# Nanobody variants against CutA from Gimesia

A glutamate stands out on one strand of the target, the divalent-cation tolerance protein CutA from Gimesia: three consecutive residues of the starting nanobody hydrogen-bond to it. The surrounding site consists mostly of strands and mixes hydrophobic with polar side chains.

Target sequence: MSIITTGHIFLKRPYEVANATALKQVLQEQGGELHGSSDERYWELIKHQLIITIKVQPITELLDQCQTELSLLGLAPDDVPEVITVEGLMESIDLCQSITDQLASSLAGVTGGAEHCH

Starting nanobody (VHH, 123 residues): QVQLVETGGGLVQPGGSLRLSCTASGFTFSDFYMNWVRQAPGKGLEWLSGILELSGLAYYVDSVKGRFTISRDNAKNTLYLQMNSLQPDDTAVYFCARPKQRNLNFDPDMTYWGQGTQVTVSS

Predicted structure:
């Protein structure tokens, strides 16, 4: 199995209707095949044979994975209740990065803030 | 508590087929990427296959591609492995595995394991 690539978007507000709507719209605009869970917290996007997963979780479930990024951004876990994880195999690195950047941009404009590391 | 119970192992002749099942409990099965892993006698763990939560798209190690098929039935909380064209070097204990973390890599230290089911391919 190839090594994975992961992007995180740190949400400064809980995952609710406004940021759920913005996330779904970004994913729908990618094209390809999109599967979403009933709570809209997990998505599978299939595009040009690349598979990207997108998952929304409380920061408390990801503290070990995100400590370095939070430190680089100057953020405490209490400031970022939810995290979006964009993930795929290394052959999808360009698509993963593009989706991560688009999500971060869209969510920063809608909900009072989101941040990500480059 | 997370529980994974494998069944369907046994003795089969070379060229034969078996279907393994893994019944899951103690968590929401449809929320998790699921894996099959095996351990041959005297060998380390070998990841074989994984399957996505919703689409059912799957990944395979090259040595089993075309012979093994992973599938899942989220309504029954069950993971399957159809194994065809079995050969003696497929002899192993086969484990159902759920990652502790939400990523696609296999990490034995960050994995919930079943008890395993023995598959023996022998004349």
């Amino acid at each position: 199995m190839s090594i994975i690539t992961t992007g995180h978007i740190f949400l400064k507000r809980p995952y609710e209707v406004a940021n759920a709507t913005a996330l779904k719209q970004v994913l729908q605009e990618q094209g390809g095949e999109l599967h979403g869970s009933s709570d809209e917290r997990y998505w599978e996007l299939i595009k040009h044979q690349l598979i990207i997963t997108i998952k929304v979780q409380p920061i408390t479930e990801l503290l070990d994975q995100c400590q370095t990024e939070l430190s680089l951004l100057g953020l405490a876990p209490d400031d970022v209740p939810e995290v979006i994880t964009v993930e795929g195999l290394m052959e999808s690195i360009d698509l993963c990065q593009s989706i991560t950047d688009q999500l971060a941009s869209s969510l920063a404009g809608v909900t009072g803030g989101a941040e990500h590391c480059h | 508590q997370v529980q994974l119970v494998e069944t369907g192992g046994g003795l089969v002749q070379p060229g034969g087929s078996l279907r393994l099942s893994c019944t899951a409990s103690g968590f929401t099965f449809s929320d998790f990427y699921m894996n099959w892993v095996r351990q041959a006698p005297g060998k380390g763990l070998e990841w074989l296959s994984g399957i996505l939560e919703l689409s059912g798209l799957a990944y395979y190690v090259d040595s089993v591609k075309g012979r093994f098929t992973i599938s899942r039935d989220n309504a029954k909380n069950t993971l399957y492995l159809q194994m065809n064209s079995l050969q003696p070097d497929d002899t192993a204990v086969y484990f159902c595995a759920r990652p502790k973390q939400r990523n696609l890599n296999f990490d034995p230290d960050m994995t919930y394991w079943g008890q395993g089911t023995q598959v023996t391919v022998s004349s």

Numbering is sequential along each chain and follows no antibody scheme. The glutamate is target E44. Binder residues 52 to 55 in CDR2 gather around it, binder L57 and Y59 cover target I46, I51 and L89, and CDR3 reaches target K55 and I4. All structures and binding effects here are computed, and none is measured.

Step 1. The mutation L57F replaces a CDR2 leucine that rests on target I46 and I51. Benchmarked against the starting design, the variant ranks far higher for predicted binding and becomes the current lead. The phenylalanine touches the same isoleucines, while binder L52 gains contact with target T53 and binder R102 hydrogen-bonds to target Y42. The broad ring probably covers the hydrophobic pair more fully than leucine does.

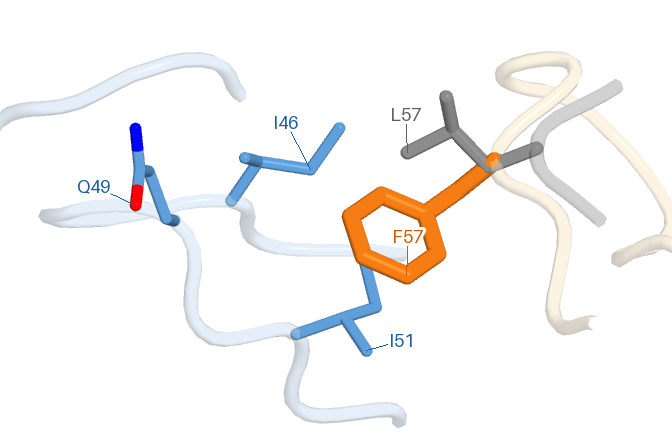
L57F is shown beside target I46, Q49 and I51, with the old side chain gray, the new one orange and target residues blue. The close-ups each come from a single predicted structure, whose polar contacts are dashed; the discussion ignores those that don't recur across predictions.

Step 2. F57M and Y59H alter two CDR2 rings, the first lying on target I46 and I51 and the second on target L89. Carrying both, the nanobody is predicted to be a weaker binder than the current lead. Those contacts persist and the histidine adds target I51, but binder R102 loses its hydrogen bond to target Y42 and its salt bridge with target E87. This step cannot separate the two mutations, and neither is kept.

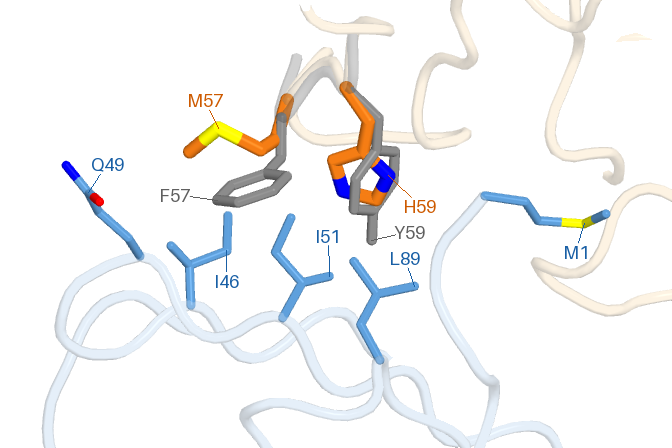
F57M and Y59H are shown with target I46, Q49, I51 and L89.

Step 3. L54H changes a CDR2 leucine that nestles against target H35, G36, S37, Y42 and E44 and makes a backbone hydrogen bond to E44. Following L54H, the nanobody is expected to bind far more weakly, and the lead stands. No reliable pose emerges. A polar ring may be a poor substitute for a closely surrounded aliphatic side chain.

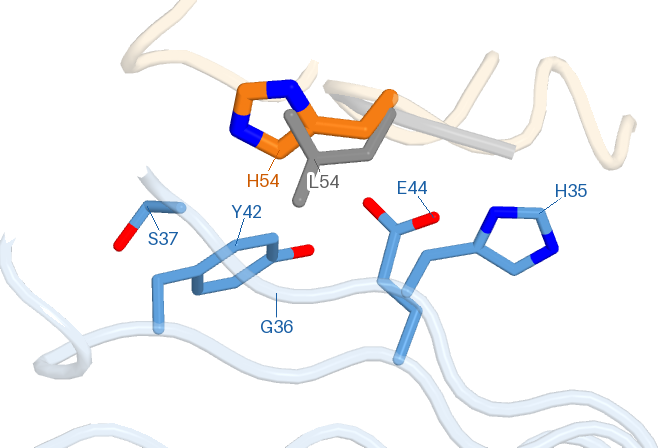
L54H is shown among target H35, G36, S37, Y42 and E44.

Step 4. L54Y puts tyrosine in place of the same leucine, amid target H35 to S37, Y42 and E44. Predicted affinity after L54Y stands far below that of the current lead, so leucine stays. The complex is too uncertain for contacts to be read, but the larger ring plausibly exceeds the available space.

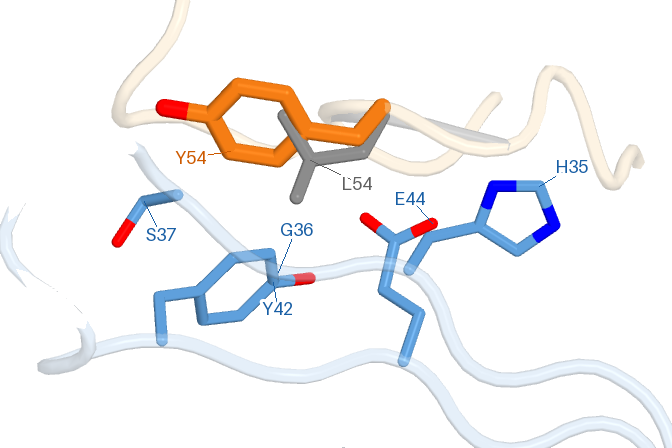
L54Y is shown among target H35, G36, S37, Y42 and E44.

Step 5. F57M alone replaces the ring covering target I46 and I51. Benchmarked against the current lead, this variant ranks lower for computed binding and is set aside. Methionine still reaches both isoleucines, although binder L52 loses target I51. A flexible chain probably covers this patch less well than a flat ring, which could also account for step 2.

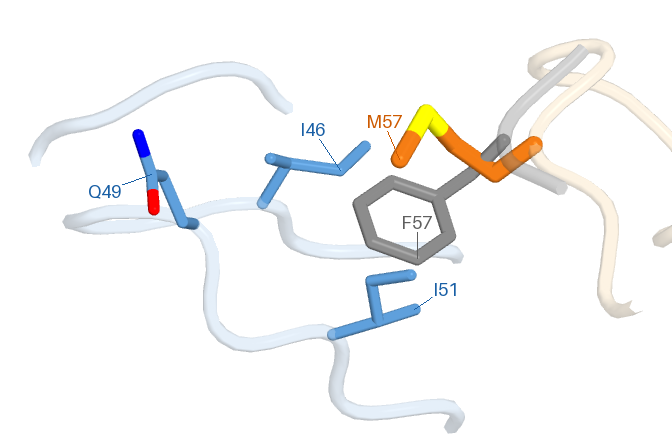
F57M appears next to target I46, Q49 and I51.

Step 6. D31L changes a CDR1 aspartate with no consistent target contact, and Y59K changes the tyrosine lying against target L89. Carrying both, the nanobody is predicted to be a much stronger binder, and it becomes the current lead. Binder K59 retains target L89, hydrogen-bonds to the backbone of target Q49 and forms a salt bridge with target E91, while binder L31 makes no lasting contact. In CDR3, R102 trades target Y42 for a backbone hydrogen bond to target K55. Lysine's long stem and charged tip seem suited to a leucine near a glutamate, but neither mutation is tested alone, so the gain belongs to the pair.

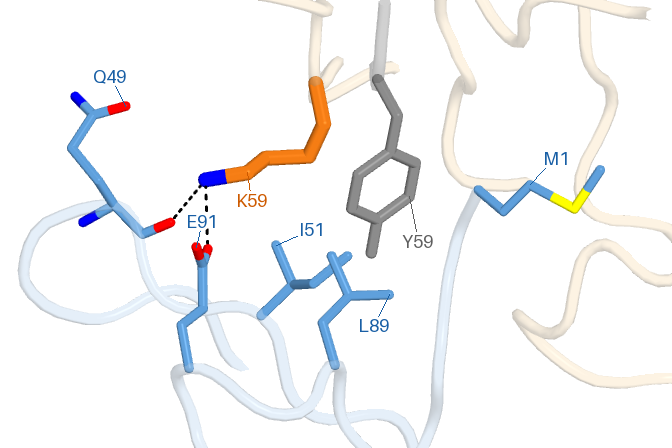
Y59K is shown with target Q49, I51, L89 and E91.

Step 7. S55V replaces a CDR2 serine that touches target H35 and hydrogen-bonds to target E44 through both backbone and side chain. Following S55V, modelled binding is far weaker, and the serine is retained. The variant cannot be placed on the target with confidence. Valine has no hydroxyl to offer the glutamate, and its branching may also crowd the loop.

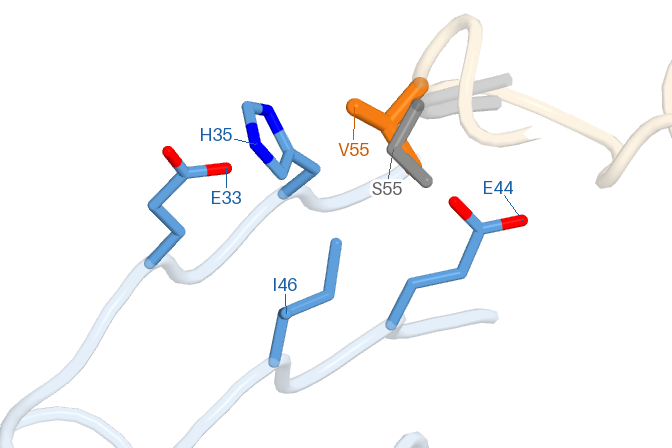
S55V is shown near target E33, H35, E44 and I46.

Step 8. L104I and F106N both fall in CDR3. The leucine contacts target I51, T53, E87 and G88, with a backbone hydrogen bond to E87, and the phenylalanine touches target M1. Computed affinity after these mutations stands far below that of the current lead, and both are dropped. Isoleucine keeps the hydrogen bond but lies on target G88 and L89, leaving I51 and T53, while asparagine bonds to the backbone of target S2. The shifted packing may be costly, though the two effects are not isolated.

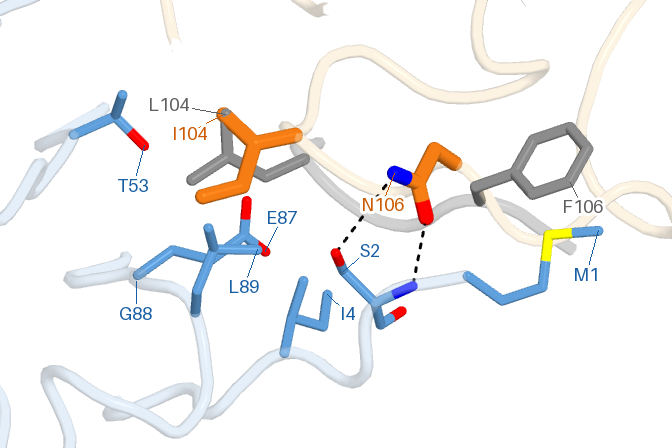
L104I and F106N appear with target M1, S2, T53, E87, G88 and L89.

Step 9. E53M replaces a CDR2 glutamate that leans on and hydrogen-bonds to target Y42. It also makes a backbone hydrogen bond to target E44, whose negative charge lies close to its own. Benchmarked against the current lead, the variant ranks about equally for predicted binding and is not adopted. Methionine preserves the packing and the backbone bond, while binder L54 loses target S37. Relief of the repulsion may roughly offset the lost hydrogen bond to the tyrosine.

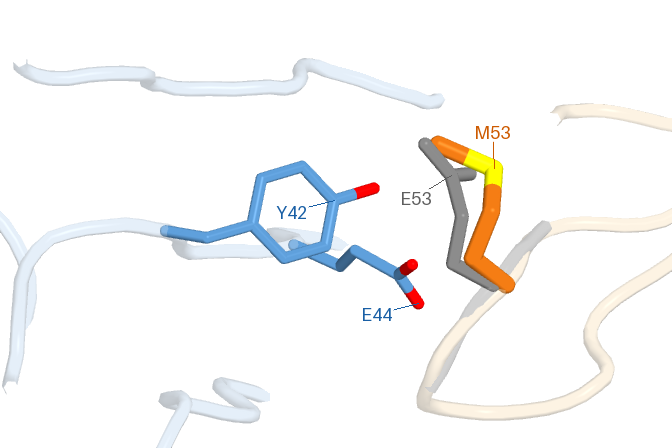
E53M is shown beside target Y42 and E44.

Step 10. E53P substitutes proline for that same glutamate beside target Y42 and E44. Carrying E53P, the nanobody is expected to be a stronger binder, and it takes over as the current lead. Proline rests on target Y42 without either hydrogen bond, and binder L54 again loses target S37. Because methionine also removes the charge, the benefit more likely comes from proline holding the loop in a suitable shape.

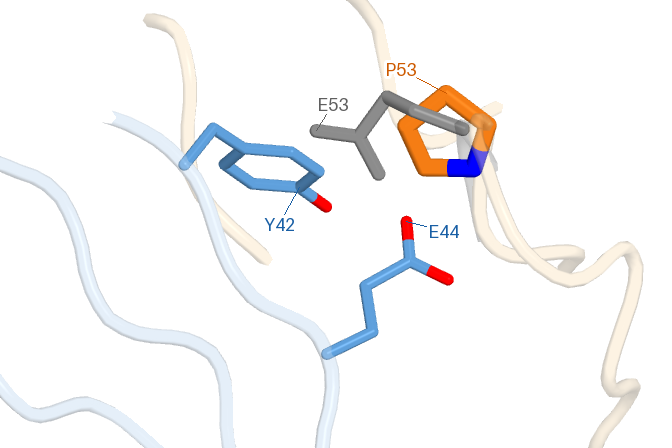
E53P is shown beside target Y42 and E44.

Step 11. L54G replaces the leucine that now sits against target H35, G36, Y42 and E44. Following L54G, the nanobody is predicted to bind much more weakly, leaving the lead unchanged. Its position on the target is unresolved. Glycine presumably leaves the leucine's space empty and loosens the loop, so too little side chain appears as unsuitable as a ring.

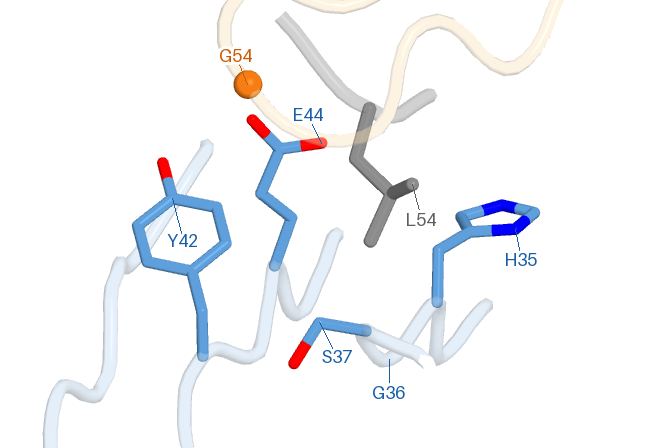
L54G is shown among target H35, G36, S37, Y42 and E44.

Step 12. F106L changes a CDR3 phenylalanine that only grazes target M1 and S2 in this lead. Modelled affinity after F106L stands about level with that of the current lead, which is retained. The leucine and binder V37 both contact target M1, and target I51 gains binder K59 while losing binder L104. This peripheral position seems to accept either hydrophobic residue.

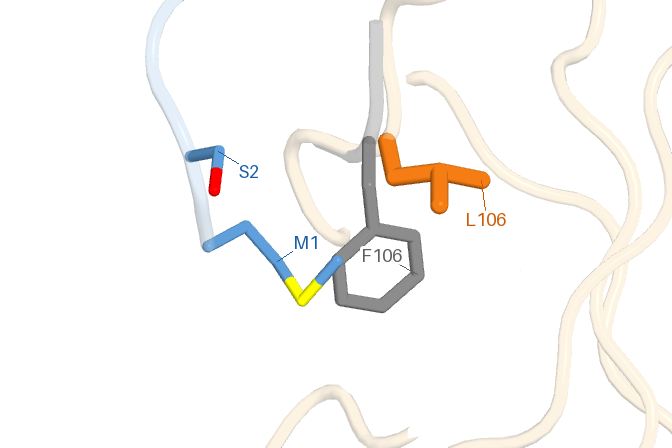
F106L appears next to target M1 and S2.

Step 13. L104Y replaces the leucine seated on target I51, T53, E87 and G88. Benchmarked against the current lead, the variant ranks far lower for predicted binding and is discarded. Tyrosine contacts target I51, T53, G88 and L89 and hydrogen-bonds to the backbones of I51 and L89, but the backbone bond to E87 disappears. The larger ring may displace CDR3 at a cost that its new bonds do not repay.

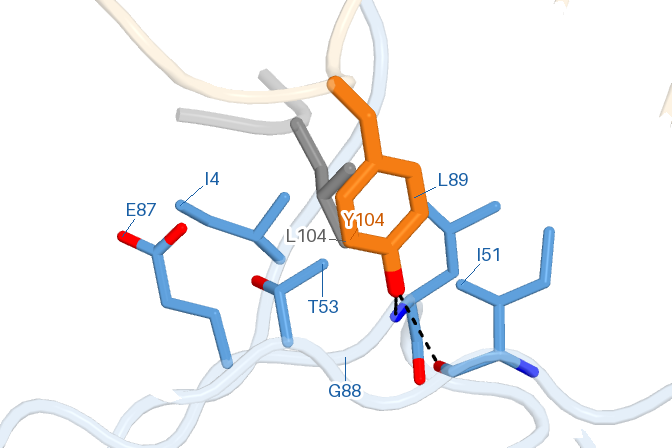
L104Y is shown with target I51, T53, E87, G88 and L89.

Step 14. L54S changes the leucine amid target H35, G36, Y42 and E44, and N105F changes a CDR3 asparagine touching target I4. Carrying both, the nanobody is computed to be a far weaker binder than the current lead, and neither is kept. There is no dependable structure to inspect. Losing the leucine could be enough, given the other replacements there, but the effect of N105F is unknown.

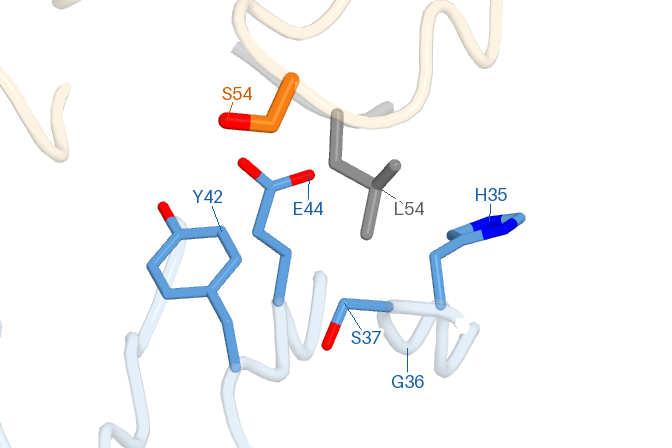
L54S is shown among target H35, G36, S37, Y42 and E44.

Step 15. P108V alters a CDR3 proline that has no persistent contact with the target. Following P108V, the nanobody is expected to bind more weakly, so proline stays. Valine makes no regular contact either, and the contacts do not explain the result. An effect on loop shape is possible.

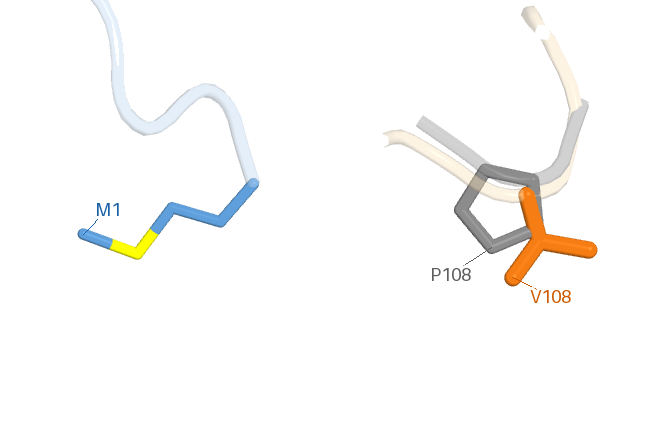
P108V is shown with target M1.

Step 16. F57H replaces the ring on target I46, Q49 and I51, and N105M replaces the asparagine against target I4. Predicted affinity after the pair stands far below that of the current lead, and neither is adopted. Histidine keeps the two isoleucines but loses target Q49, while methionine leaves target I4 and merely brushes E87. Binder R102 also comes close to the like charge of target K55. A polar ring on a hydrophobic patch is a plausible cause, although either mutation could contribute.

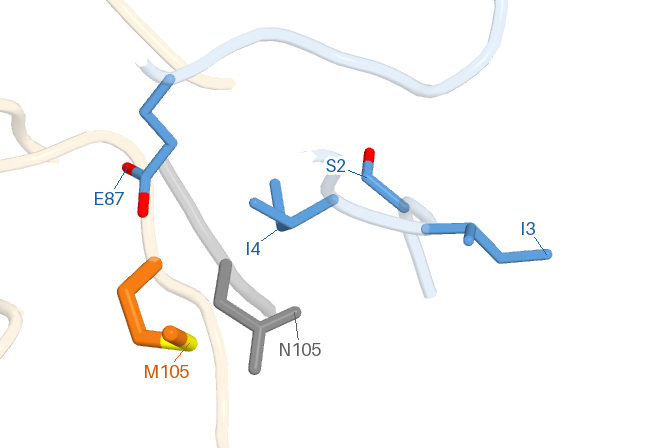
N105M appears with target S2, I3, I4 and E87.

The best design overall is the lead from step 10, which carries D31L, E53P, L57F and Y59K. It ranks far above the start for predicted binding, and its interface is modelled with confidence.

Final sequence: QVQLVETGGGLVQPGGSLRLSCTASGFTFSLFYMNWVRQAPGKGLEWLSGILPLSGFAKYVDSVKGRFTISRDNAKNTLYLQMNSLQPDDTAVYFCARPKQRNLNFDPDMTYWGQGTQVTVSS

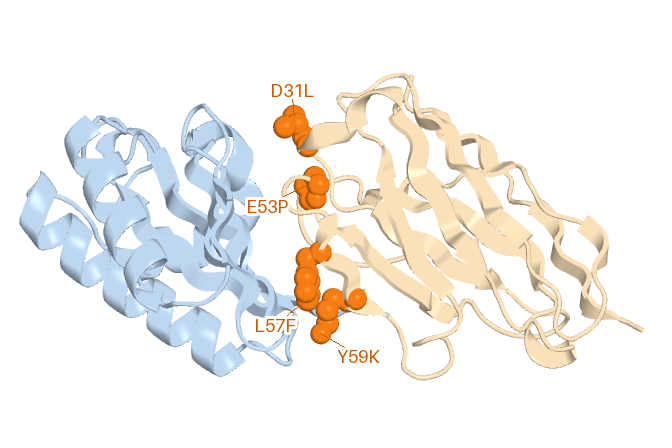
The whole final complex is shown with the target pale blue, the binder pale orange and the side chains that differ from the start as orange spheres.

The predictions favor a binder whose CDR2 fits closely around target E44, with leucine at position 54 for packing and a small, hydrogen-bonding serine at 55. At binder position 53 they prefer proline against target Y42, and replacing the charge with methionine brings no clear gain. Target I46 and I51 are best served by a nonpolar aromatic ring at binder position 57. Lysine at binder position 59, reaching target Q49, L89 and E91, is favored in combination with D31L.

In CDR3, the predictions favor leucine at 104, with its backbone bond to target E87, and proline at 108, while 106 accepts phenylalanine or leucine. Binder N105 changes only alongside other mutations, so its requirements remain open. The changes to avoid are a ring or glycine at 54, valine at 55, methionine at 57, tyrosine at 104 and valine at 108. Serine at 54, histidine at 57 and isoleucine at 104 are also suspect, on the less direct evidence of paired mutations.